Researcher: The target is a DUF4149 domain-containing protein from Naegleria.

Target sequence: MTIKPYVFTAGAVSALGFALHVSLGGKHIVTPLLKKHEEKQLNERVVNLLHACWHITSLSLAASTAVLLSYALGRDYLMGKSIKLTPELIEFVSELNLGAALVVLDFSLFGVVDQEKEANLETKQVVLHRLTRFPQWMAFGVIGLLPLIEKK

Starting minibinder: SDMKKAIKKIEKLIKALEKGIKAAEKEIKDGDDDDSDEEKERREDKLAILRSALMAAKIMLVYLNIMNQ

Modeller: All structures and changes in binding here are computed predictions, not measurements.

Researcher: The binder's N65, on helix 2, has no steady contact with the target. What does N65K do?

Modeller: Predicted binding is weaker, and the model cannot place the binder with confidence. The contacts don't explain why. The starting design remains the parent.

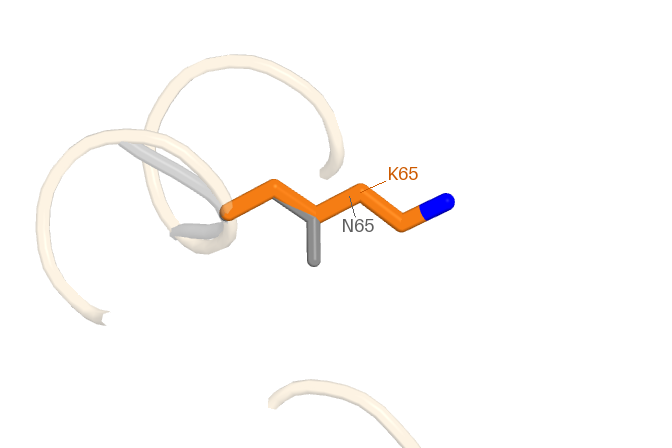
N65K, with no target residue near enough to draw; close-ups show the old side chain in gray, the new in orange and target residues in blue. These views use one predicted model apiece and draw its polar contacts as dashes; the discussion ignores those that don't recur across predictions.

Researcher: On helix 1, D2 rests against the target's K27 and forms a salt bridge with it. How about D2E?

Modeller: That design is less likely to bind, by the model, and has no reliable pose. The charge is unchanged, so the extra carbon may spoil the pairing's geometry. D2 stays.

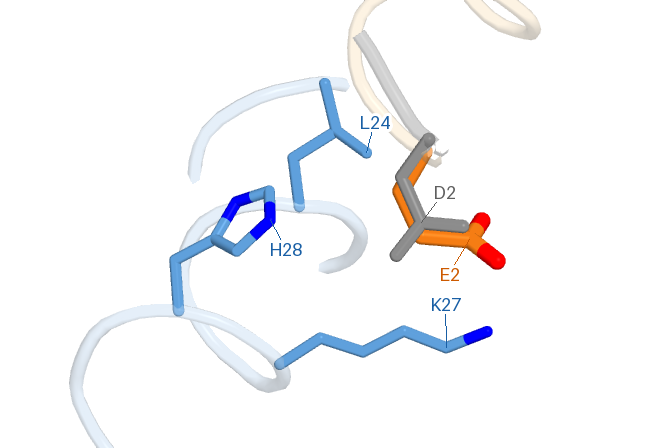
D2E beside the target's L24, K27 and H28.

Researcher: I59, on helix 2, sits against the target's V13 and V142. What happens with I59Y?

Modeller: Predicted binding weakens, with no dependable placement. The two valines probably suit isoleucine's nonpolar shape better than a large ring with a hydroxyl. The parent stands.

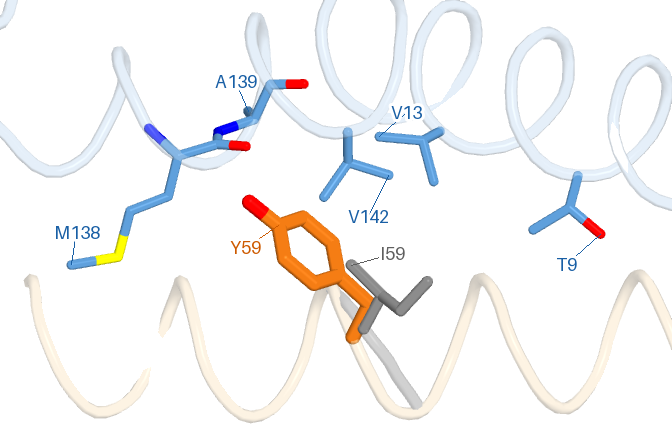
I59Y among the target's V13, M138, A139 and V142.

Researcher: D45, on helix 2, only grazes the target's M1 and I3. And D45E?

Modeller: Predicted binding is much stronger, and this design becomes the parent. E45 lies against M1. Its additional carbon likely lets it reach the target's N-terminal loop while keeping the same charge.

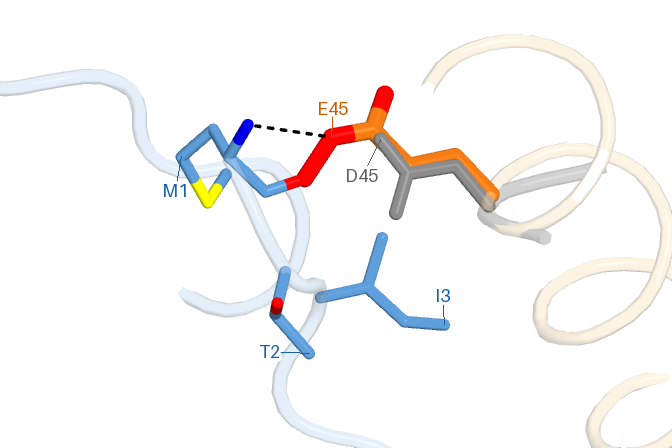
D45E near the target's M1, T2 and I3.

Researcher: Back on helix 1, A6 brushes the target's L20 and L24. What comes of A6M?

Modeller: Predicted binding is about the same. Methionine does settle against both leucines, but the added contact brings no clear benefit, so A6 is kept.

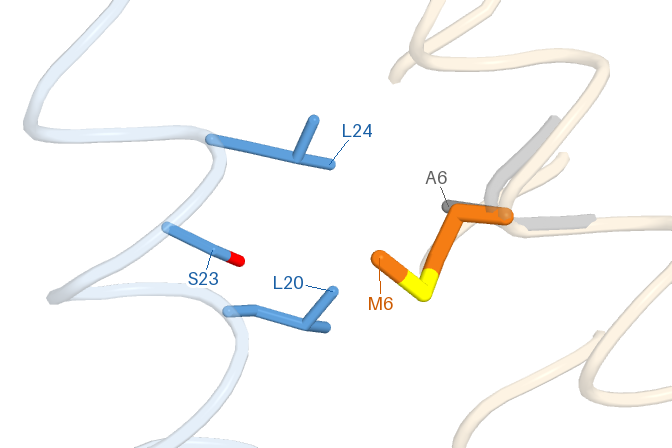
A6M with the target's L20, S23 and L24.

Researcher: A56, on helix 2, meets the target's A12. How does A56T fare?

Modeller: It is far less likely to bind, by the model, and its pose is uncertain. Facing alanines let helices approach closely, and a branched, polar threonine probably does not fit between them. We keep A56.

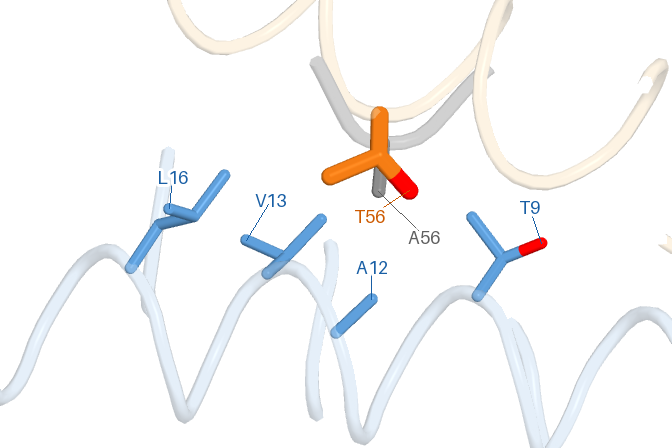
A56T facing the target's T9, A12, V13 and L16.

Researcher: E41, on helix 2, touches the target's M1 and hydrogen-bonds to its backbone. What about E41D?

Modeller: Predicted binding is weaker. D41 has no lasting contact with the target, presumably because the shorter side chain cannot reach that backbone. The parent keeps E41.

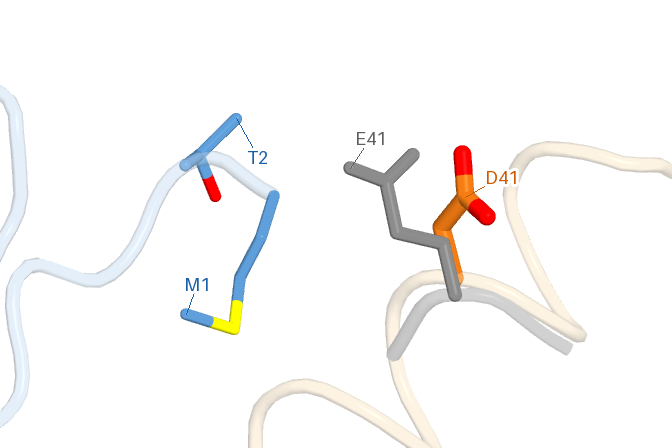
E41D near the target's M1 and T2.

Researcher: I10, on helix 1, makes only glancing contact with the target's L16. What does I10M give?

Modeller: Stronger predicted binding, and a new parent that also carries E45. M10 rests on L16, suggesting that a long, flexible nonpolar chain spans the gap better than a branched one.

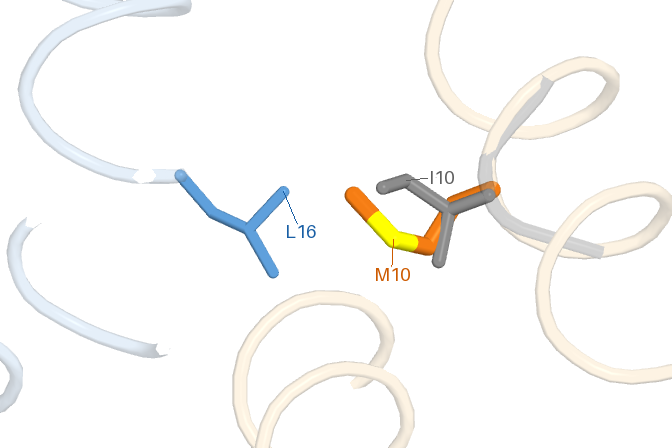
I10M and the target's L16.

Researcher: A48, on helix 2, lies against the target's I3. How does the model treat A48Y?

Modeller: Predicted binding is much weaker, and no convincing pose emerges. The space beside I3 is probably too tight for a ring. The replacement is dropped.

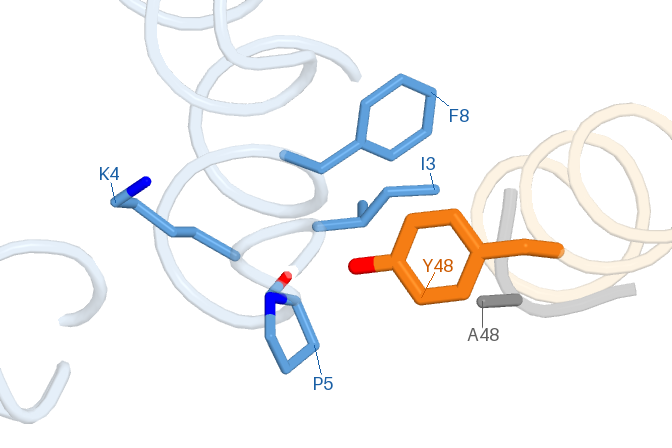
A48Y beside the target's I3, K4, P5 and F8.

Researcher: Near the end of helix 2, M67 contacts the target's P135. What follows from M67Q?

Modeller: Predicted binding is essentially unchanged. Q67 still touches P135 and hydrogen-bonds to the target's Q136. The binder's Y63 also gains a hydrogen bond to Q136, but loses contact with the target's A139. These changes may offset each other, and M67 stays.

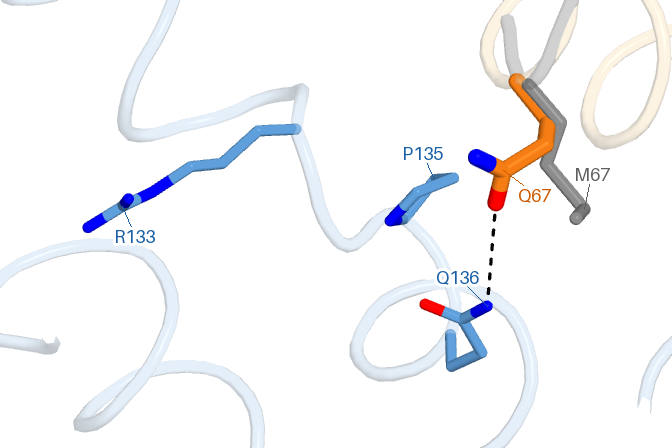
M67Q with the target's R133, P135 and Q136.

Researcher: Returning to I59, against the target's V13 and V142, what does I59T do?

Modeller: By the model, the design is much less likely to bind, and its placement is unreliable. Threonine keeps the branching but is smaller and polar. Together with tyrosine, it suggests this spot needs a fully nonpolar side chain of the right size. I59 remains.

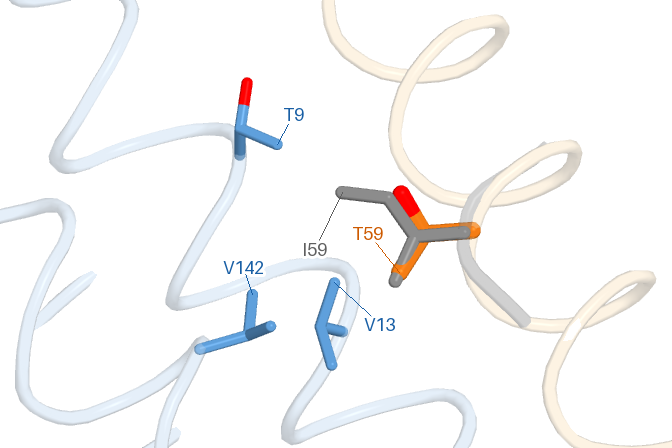
I59T near the target's T9, V13 and V142.

Researcher: L64, on helix 2, leans on the target's L20. And with L64H?

Modeller: Predicted binding becomes far weaker, with no trustworthy pose. A polar, flat imidazole is likely a poor substitute in a leucine-to-leucine contact. The parent holds.

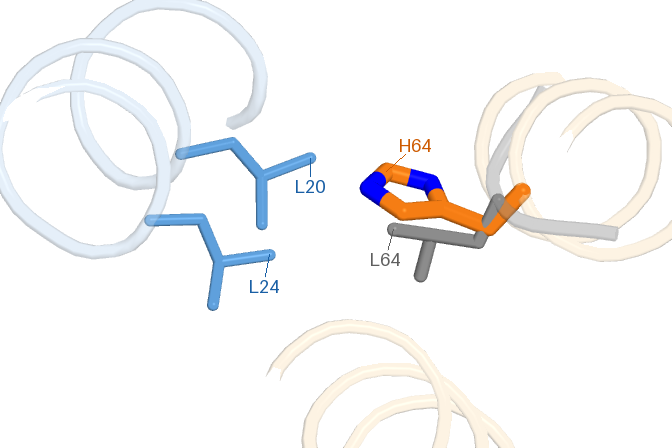
L64H laid onto the parent's pose, with the target's L20 and L24.

Researcher: The parent's M10 rests on the target's L16. What is the result of M10L?

Modeller: Much weaker predicted binding. L10 has no consistent target contact, and the binder's A56 loses its contact with the target's V13. Leucine, like isoleucine, is branched and shorter than methionine, so reach seems to matter beyond hydrophobicity. M10 is retained.

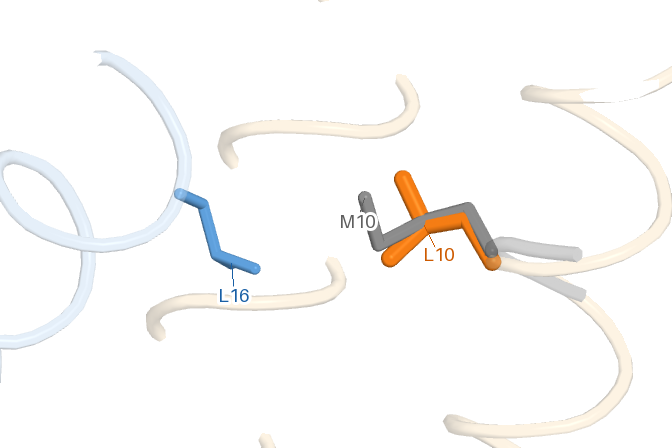
M10L and the target's L16.

Researcher: At A48 again, touching the target's I3, how does A48H do?

Modeller: It is far less likely to bind, by the model, which finds no secure placement. As with tyrosine, a rigid ring probably crowds the target's loop. This one is set aside.

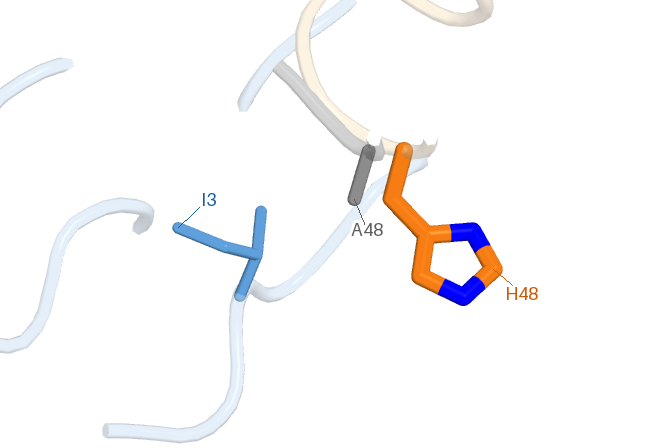
A48H next to the target's I3.

Researcher: M60, on helix 2, covers the target's V13 and L16. What about M60R?

Modeller: Predicted binding is much weaker, and the pose is in doubt. Arginine would likely bury a charge on a nonpolar surface with no partner to balance it. The parent keeps M60.

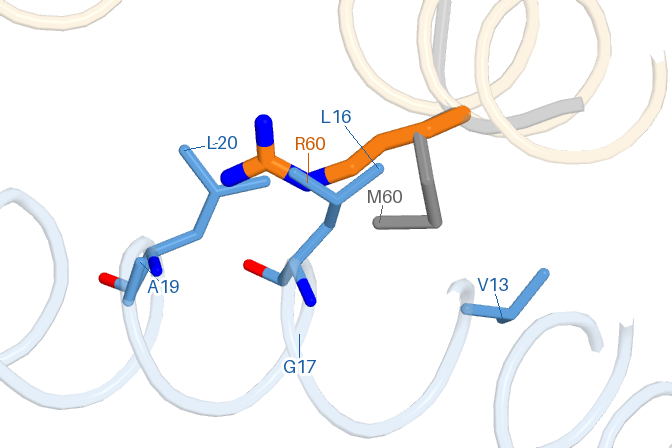
M60R laid onto the parent's pose, with the target's V13, L16, G17 and L20.

Researcher: Still with A48 against the target's I3, what does A48T do?

Modeller: Predicted binding is stronger, so the replacement is carried forward. T48 keeps the I3 contact. The binder's S52 gains a hydrogen bond to the backbone of the target's P5, and its own backbone gains one to the target's T9. Threonine may be compact enough to fit where rings do not, subtly reseating the helix.

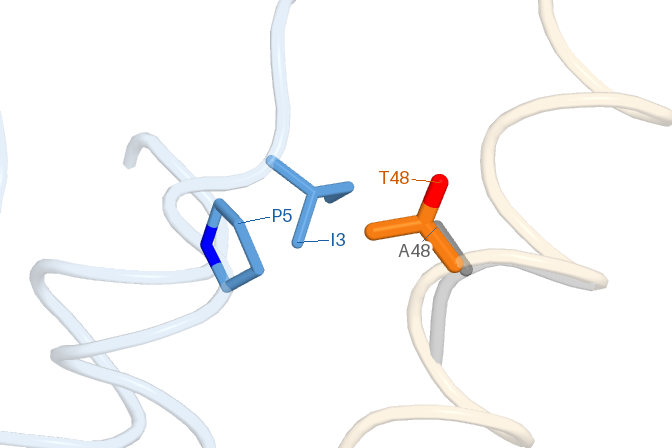
A48T beside the target's I3 and P5.

Researcher: Which design is best overall?

Modeller: The one combining D45E, I10M and A48T. Its predicted binding is much stronger than the starting design's, and its interface is confidently modelled.

Final sequence: SDMKKAIKKMEKLIKALEKGIKAAEKEIKDGDDDDSDEEKERREEKLTILRSALMAAKIMLVYLNIMNQ

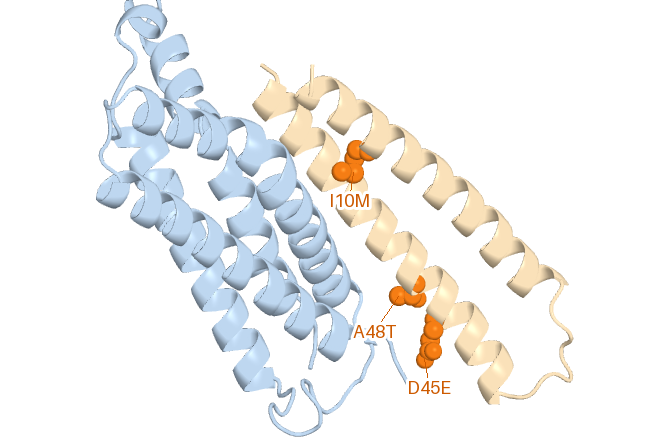
The whole final complex, with the target pale blue, the binder pale orange and side chains that differ from the start as orange spheres.

Researcher: So what does this target want from a binder?

Modeller: The predictions favor a closely fitted, mostly nonpolar face on helix 2. That means a small A56 against the target's A12 and V13, I59 against V13 and V142, M60 over V13 and L16, and L64 on L20. The binder's I49, M55, Y63 and I66 extend that face, though no replacement tests them. From helix 1, position 10 needs methionine's reach to the target's L16, and position 2 prefers aspartate opposite K27.

At the target's N-terminal end, the model favors glutamate over aspartate at binder positions 41 and 45, and a compact threonine at 48, with S52 hydrogen-bonding nearby. It disfavors rings at 48, polar or charged replacements at 56, 59, 60 and 64, and lysine at 65. Extra contacts at 6 and 67 bring no clear predicted gain.